# A helical minibinder against a bacterial DUF6265 protein

The starting design was an 88-residue minibinder that laid its fourth helix across strands and adjoining loops of the target, a bacterial DUF6265 domain-containing protein. None of these binders was made or assayed, and all structures and outcomes were computed.

Target sequence: MRLIPRLGPYGCLVGFLALLSCTPPAYSTQSPTGIDRAGWLSGCWERGSGDRTIEEQWMAPRGDAMVGMSRSVRDGRLVGYELVLIRGDTTGLVYEAHPSGQESAQFPAILVSDTALVFEDLEHDFPQRIGYDGVGADSLIGWIEGERGGELRRIDFPYRRVSCPSER

Starting binder: HEDFSKDDADAFFRGVDERMDEGESKKEILKEVLKQLKKLREKNNSPKINNAIEKVKYMQEIDEDDIDDSEFLFLIEQAEDVFEKGLQ

Structure prediction before any mutation:
Amino acid sequence: MRLIPRLGPYGCLVGFLALLSCTPPAYSTQSPTGIDRAGWLSGCWERGSGDRTIEEQWMAPRGDAMVGMSRSVRDGRLVGYELVLIRGDTTGLVYEAHPSGQESAQFPAILVSDTALVFEDLEHDFPQRIGYDGVGADSLIGWIEGERGGELRRIDFPYRRVSCPSER
Amino acid sequence: HEDFSKDDADAFFRGVDERMDEGESKKEILKEVLKQLKKLREKNNSPKINNAIEKVKYMQEIDEDDIDDSEFLFLIEQAEDVFEKGLQ
Repeated sequence: MRLIPRLGPYGCLVGFLALLSCTPPAYSTQSPTGIDRAGWLSGCWERGSGDRTIEEQWMAPRGDAMVGMSRSVRDGRLVGYELVLIRGDTTGLVYEAHPSGQESAQFPAILVSDTALVFEDLEHDFPQRIGYDGVGADSLIGWIEGERGGELRRIDFPYRRVSCPSER
Repeated sequence: HEDFSKDDADAFFRGVDERMDEGESKKEILKEVLKQLKKLREKNNSPKINNAIEKVKYMQEIDEDDIDDSEFLFLIEQAEDVFEKGLQ
């Protein structure tokens, strides 16, 4: 009986390579879209205005997106809300605002870092830029910005991190 | 007051901070904005004008002390955009 140089029943050499290939890849901290770089935005954020509490909540990155919502509560009643998203496409991250009763608006990212996000569409009405600045672990400045007659106009929305409503 | 010309709108919106510093309420400022938006709509009806009117009406229903400064300023900027395009 003539043996072929290949060891078929002991395909350990091929099986060894296949066993290495069968190991599931560890999930990288890198997302294909870079959404994980925005993960510091996740959680619950709050600011006050008179009797109103204004919140922004962001889900953790999943599915190349972060889904968020702002809401305003006064005297225990919901008085306003807005759906927001940050999602990835082939060009990078895009901020989408879905104001109630209005068309959505999209702003491509121009800065994505561990402490800042900036989104811009120069062809839109005010605002042309939307940003988030993390200031330490517990402070967030949301801001909007645009130019009018060569003057820069900026409006800040300062938030503090809070426990999310259904947390212990 | 008279219908806003382009110069009237420019002067009004540049003066919002001073009017507030002098004690004019956000709702008083929005009352003038709403009046002028309605006049603009009579001449130049568009979805942007209607949307601005509805936003101003909504904020007018909020108690003065509950109107957020940043949300108010954002609405003022949006209204100014509507006048700049609608009066040209």

In the middle of the interface, binder Leu73 rested on target Ile155, and binder Phe74 lay against target Phe126, Pro127 and Ile144. Acidic side chains met arginines on either side of this hydrophobic patch. At one end, binder Asp68 and Glu71 paired with target Arg47, with Glu71 also reaching Arg52. At the other, binder Glu77, Glu80, Asp81 and Glu84 gathered around target Arg148. Each mutant was built on the baseline, the best design up to that point, and compared with it.

## The contact face of helix 4

D81N changed a binder aspartate that formed a salt bridge with target Arg148 and a hydrogen bond to the Phe126 backbone, while sitting against the like-charged Asp125. The mutation was predicted to be harmful and was dropped. Asn81 still hydrogen-bonded to both partners, but the salt bridge was gone, as was binder Glu77's backbone hydrogen bond with Arg148. In this setting, those losses probably outweighed any relief from repulsion.

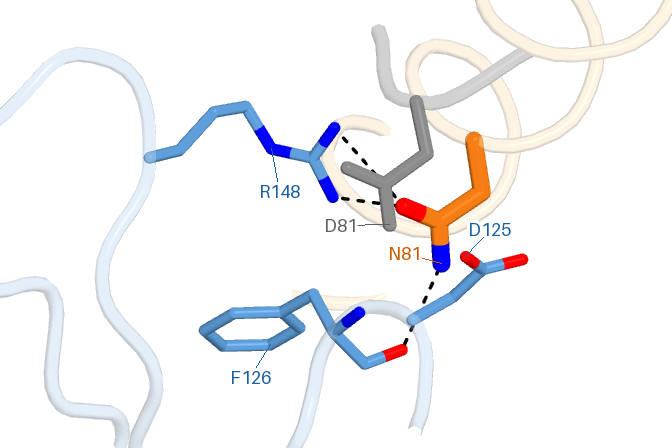
D81N beside target Asp125, Phe126 and Arg148, with the old side chain in gray, the new one in orange and target residues in blue. Throughout, dashed lines are the polar contacts of just the one model drawn; the discussion ignores those that don't recur across predictions.

F74Y added a hydroxyl to the binder ring lying on target Phe126, Pro127 and Ile144. It was predicted to be harmless, though with no advantage, so the baseline stayed. Tyr74 kept those neighbors and also reached target Phe157, suggesting that either ring could fill the patch.

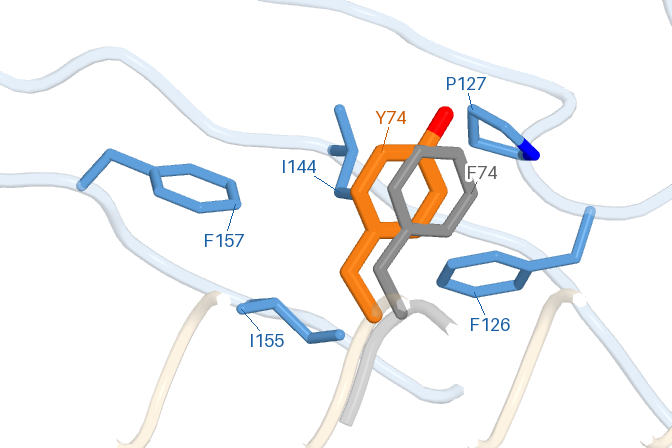
F74Y among target Phe126, Pro127, Ile144, Ile155 and Phe157.

E71D/F74W/E77R enlarged that ring, shortened the binder glutamate paired with target Arg47 and Arg52, and reversed the charge of Glu77, which lay on target Phe126 and bridged to Arg148 and Arg153. This mutant was far inferior by the score. It could not be placed reliably on the target. An arginine facing two arginines was a plausible culprit, although the other mutations may have contributed.

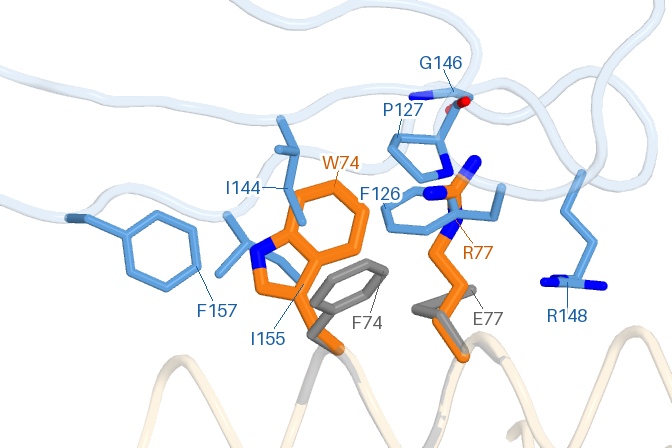
E77R and F74W laid onto the earlier design's pose, with target residues including Phe126, Ile144 and Arg148.

K48R/E71L/E77I made the same two glutamates hydrophobic and replaced binder Lys48, the helix 3 partner of target Asp125. The combination was predicted to be very harmful. Arg48 found no stable partner, Leu71 only grazed the target, and Ile77 lay against target Phe126, Arg148 and Arg153. Nonpolar contact was apparently a poor exchange for the salt bridges lost at all three positions.

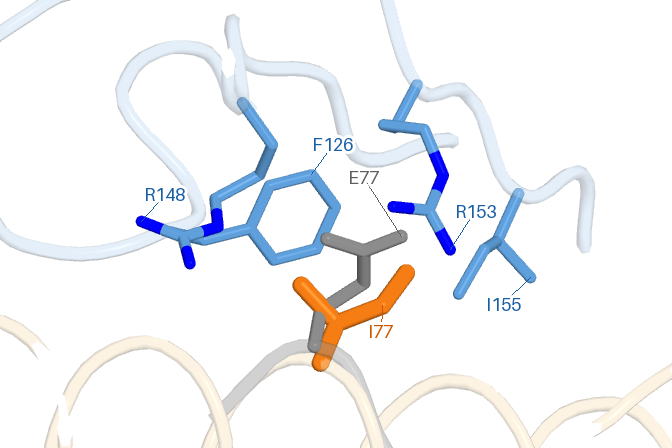
E77I with target Phe126, Arg148, Arg153 and Ile155.

## Helix 3 and the Gln102 loop

In N51E/K55Y/F74Y, the tyrosine on the hydrophobic patch came with mutations of binder Asn51 and Lys55, both of which brushed target Gln102. By the score, the mutant was inferior. Glu51 remained marginal, Tyr55 made no lasting contact, and Tyr74 sat much as phenylalanine had. Since F74Y alone had been neutral, the helix 3 mutations were the likelier cause.

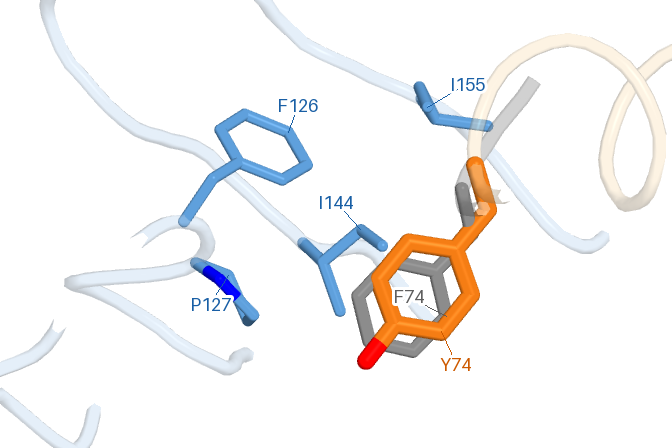
F74Y against target Phe126, Pro127, Ile144 and Ile155.

K48R/K55Y/E77V replaced the binder lysines near target Asp125 and Gln102, along with the glutamate bridging Arg148 and Arg153. It came out far inferior by the score. Neither Arg48 nor Tyr55 engaged the target, and Val77 touched only Phe126. Binder Asp81 also lost its hold on target Asp125 and Phe126. Binder Tyr58 gained contacts with target Arg52 and Arg74, but these seemingly could not make up for the missing charge pairs.

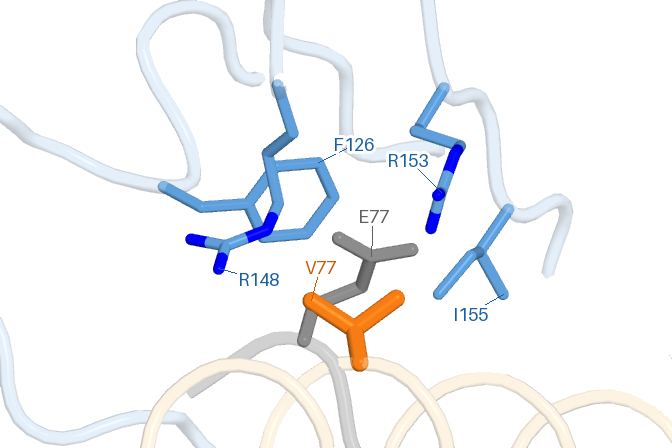
E77V near target Phe126, Arg148, Arg153 and Ile155.

K55Q changed only the binder lysine that skimmed target Gln102. The prediction was that it was harmful. Gln55 had no consistent target contact, while binder Asp66 gained a backbone hydrogen bond with target Ser49. The contacts did not explain this result.

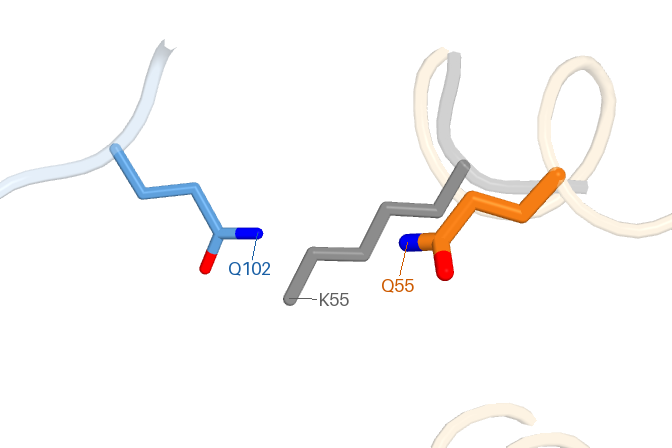
K55Q and target Gln102.

## Along the strand from Arg153 to Phe157

D69S/S70F/L73V altered the beginning of helix 4. Binder Asp69 had no regular partner, but Ser70 hydrogen-bonded to the backbone of target Asp156 and touched Phe157, and Leu73 covered Ile155. Together the mutations were predicted to be severely harmful, and no dependable binding pose emerged. A phenyl ring cannot replace a serine's hydrogen bond and may have been too bulky so near the strand, though its effect was not isolated.

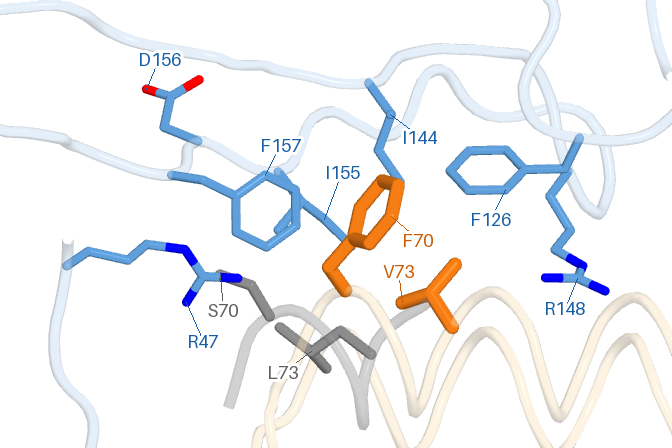
S70F and L73V with target residues including Ile155, Asp156 and Phe157.

E77H exchanged just the binder glutamate that lay on target Phe126 and paired with Arg148 and Arg153. The histidine was inferior by the score, leaving the starting design as the baseline. His77 rested against target Phe126, Arg153 and Ile155, but both salt bridges and the backbone hydrogen bond with Arg148 disappeared. Letting go of these polar links was the probable cost.

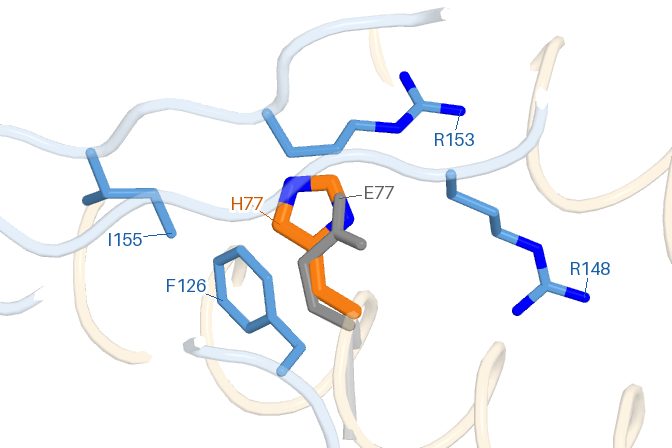
E77H beside target Phe126, Arg148, Arg153 and Ile155.

## The flanks of the site

Y58D/E80Q/D81N touched both ends of the interface. Binder Tyr58 had lightly contacted target Val79, Glu80 had bridged to Arg148 and Arg153, and Asp81 had sat between Arg148 and Asp125. This mutant was superior by the score and became the baseline.

Gln80 stayed against target Arg148, and Asn81 hydrogen-bonded to Arg148 and the Phe126 backbone without repelling Asp125. Asp58 had no settled partner. Elsewhere, binder Ile62 met target Arg74 and binder Glu71 met Ile54, while the losses included binder Lys48's salt bridge and Phe74's contact with target Phe126. Because D81N alone had been unfavorable, the gain presumably depended on its companions, but the contacts did not single one out.

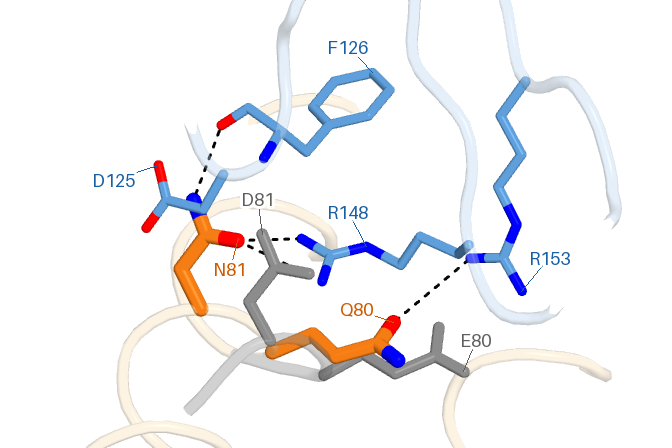
D81N and E80Q with target Asp125, Phe126, Arg148 and Arg153.

I62E put an acid in place of the binder loop isoleucine now leaning on target Arg74. It was predicted to be helpful and was carried forward with the previous three mutations. Glu62 kept the Arg74 contact and formed a salt bridge with target Arg52, despite lying near Asp51. Binder Asp58 now also paired with Arg52 and Arg74 and rested on Val79. The likely benefit was an acidic cluster matched to these two arginines, with one mutation bringing a neighbor into play.

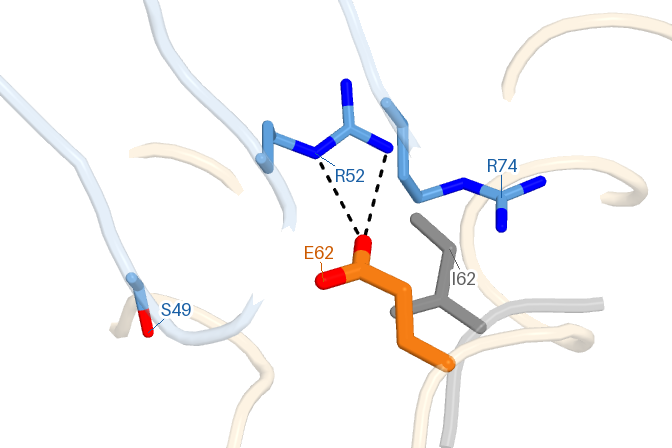
I62E with target Ser49, Arg52 and Arg74.

## The hydrophobic center and its bordering arginines

F74Y/E77H/Q78M changed binder Phe74, now on target Ile144 and Phe157, Glu77, on target Phe126 and Arg148, and Gln78, which had no persistent contact. The score was about level, and the baseline was retained. Tyr74 kept the same neighbors and Met78 settled on Phe126. His77 touched Phe126 and Arg153 and, this time, hydrogen-bonded to Arg148 with the backbone bond intact. That link or the added methionine contact may explain why histidine was tolerated here, although the baseline had changed too.

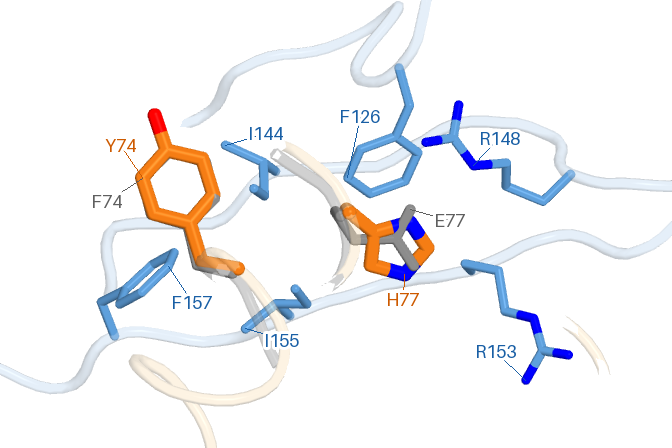
E77H and F74Y with target Phe126, Ile144, Arg148, Arg153, Ile155 and Phe157.

D68Y/E71D/E77R altered both binder acids paired with target Arg47, as well as the one paired with Arg148. It was predicted to be highly harmful, and the binder had no well-defined position on the target. Charge pairing was probably disrupted on both sides of the center. This was the second poorly placed mutant containing E71D and E77R, but neither was examined alone.

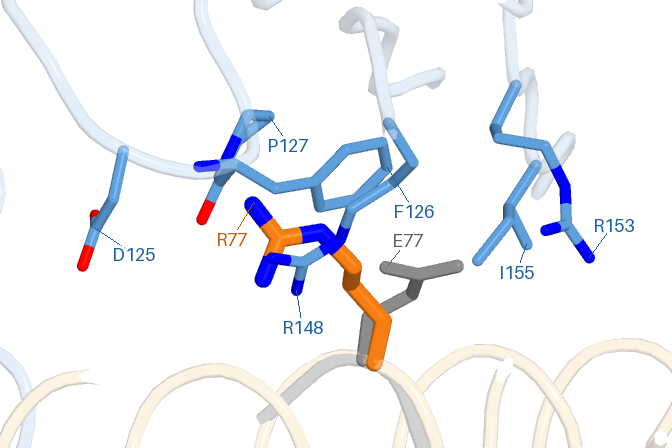
E77R laid onto the earlier design's pose, with target residues including Phe126, Arg148 and Arg153.

E77D kept the charge but removed a methylene from the binder side chain spanning target Phe126 and Arg148. By the score it was far inferior. Asp77 still touched Phe126 and formed salt bridges with both Arg148 and Arg153, yet the backbone hydrogen bond with Arg148 was lost, and binder Asp66 came near the like-charged target Asp51. Charge alone was evidently insufficient, and glutamate's reach may have helped seat the helix.

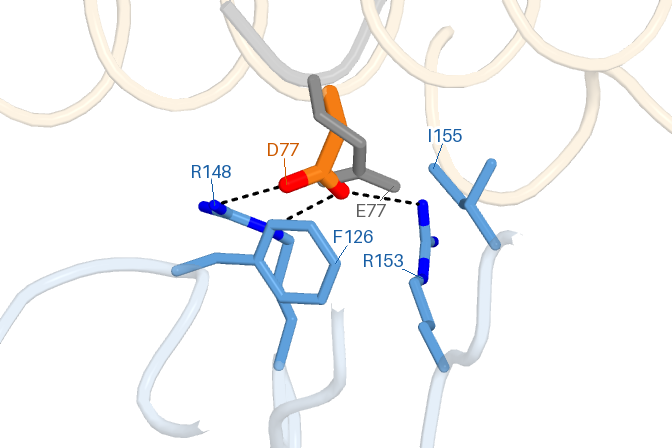
E77D among target Phe126, Arg148, Arg153 and Ile155.

D58E/D68Q/S70E lengthened the binder acid held by target Arg52 and Arg74, neutralized a partner of Arg47, and replaced the serine bonded to the Asp156 backbone. The set was predicted to be strongly harmful. Glu58 merely skirted target Arg52 and Val79, Gln68 lay on Ser49, and Glu70 lay on Ile155. All three positions had given up specific polar interactions, and any of those losses could have mattered.

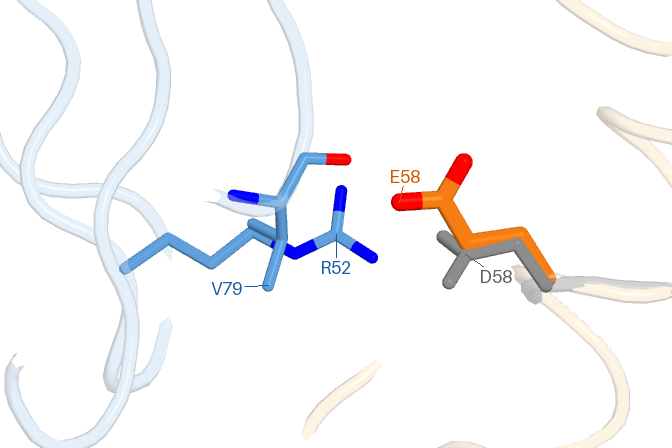
D58E with target Arg52 and Val79, the old binder laid onto the new pose.

F74A removed the binder ring seated on target Ile144 and Phe157. The mutant was inferior by a wide margin in the score. Ala74 scarcely reached Ile144 and Ile155, and farther away binder Asp58 lost its contacts with target Arg52, Arg74 and Val79. The ring probably both buried the hydrophobic patch and held the binder at an angle that suited the flank.

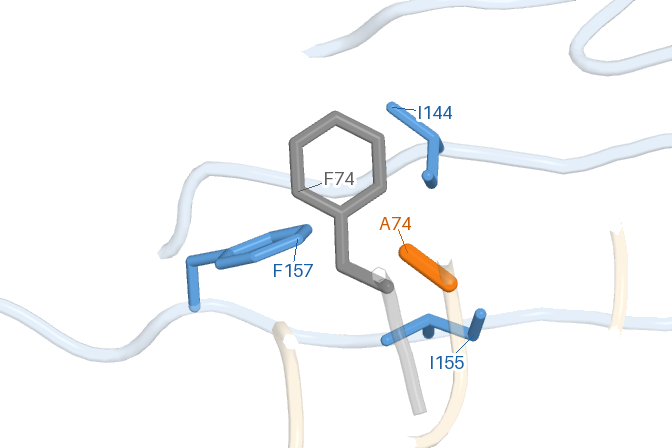
F74A facing target Ile144, Ile155 and Phe157.

D17E/I67E/E77Q changed binder Asp17 and Ile67, in glancing contact with target Arg153 and Ser49 respectively, and turned the glutamate paired with Arg148 into an amide. It was predicted to be harmful. Glu17 stayed peripheral and Glu67 found no firm contact. Gln77 preserved the Phe126 contact and hydrogen bonding to Arg148 but had no salt bridge, and binder Asp68 lost its own with target Arg47. Weaker charge pairing was a reasonable explanation, though no single mutation could be blamed.

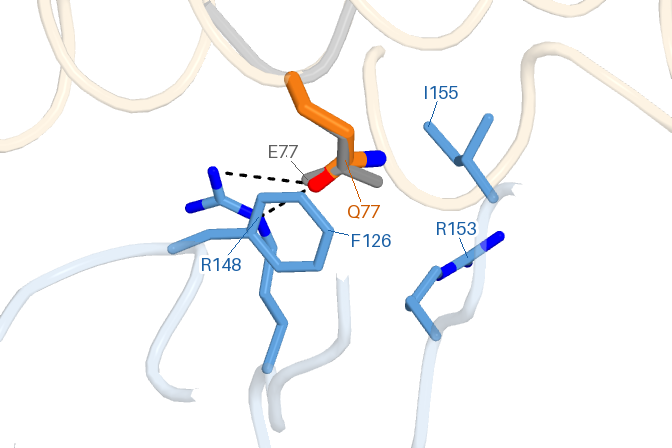
E77Q near target Phe126, Arg148, Arg153 and Ile155.

## The whole interface

The best design was Y58D/I62E/E80Q/D81N. It was far superior to the start by the score, and its interface was predicted with confidence.

Final binder: HEDFSKDDADAFFRGVDERMDEGESKKEILKEVLKQLKKLREKNNSPKINNAIEKVKDMQEEDEDDIDDSEFLFLIEQAQNVFEKGLQ

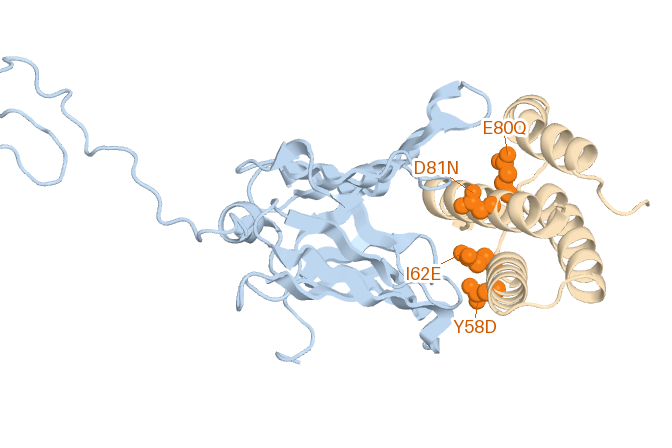
The final complex, with the target in pale blue, the binder in pale orange and side chains that differ from the start as orange spheres.

The predictions favored a binder with a hydrophobic center and acidic flanks. In the center, binder position 74 needed a ring over target Ile144 and Phe157, with phenylalanine and tyrosine about equal. Beside it, the best design kept Leu73 on target Ile155 and the small Ser70 bonded to the Asp156 backbone, although these two were only changed in combinations.

On one flank, the favored arrangement paired binder Asp58, Glu61 and Glu62 with the target's Arg52 and Arg74 patch, and binder Asp68 and Glu71 with Arg47. On the other, glutamate was the most dependable choice at binder position 77, where it combined contact with target Phe126 with a salt bridge and a backbone hydrogen bond to Arg148. Neutral amides suited binder positions 80 and 81 when introduced together with Asp58, while binder Glu84 and Lys85 supplied salt bridges to target Arg148 and Asp125.

The predictions argued against removing the ring at binder position 74, shortening Glu77, or replacing Lys55 despite its slight contact. They also disfavored combinations that put arginine or an aliphatic residue at 77, enlarged Ser70, or disturbed the acids facing target Arg47.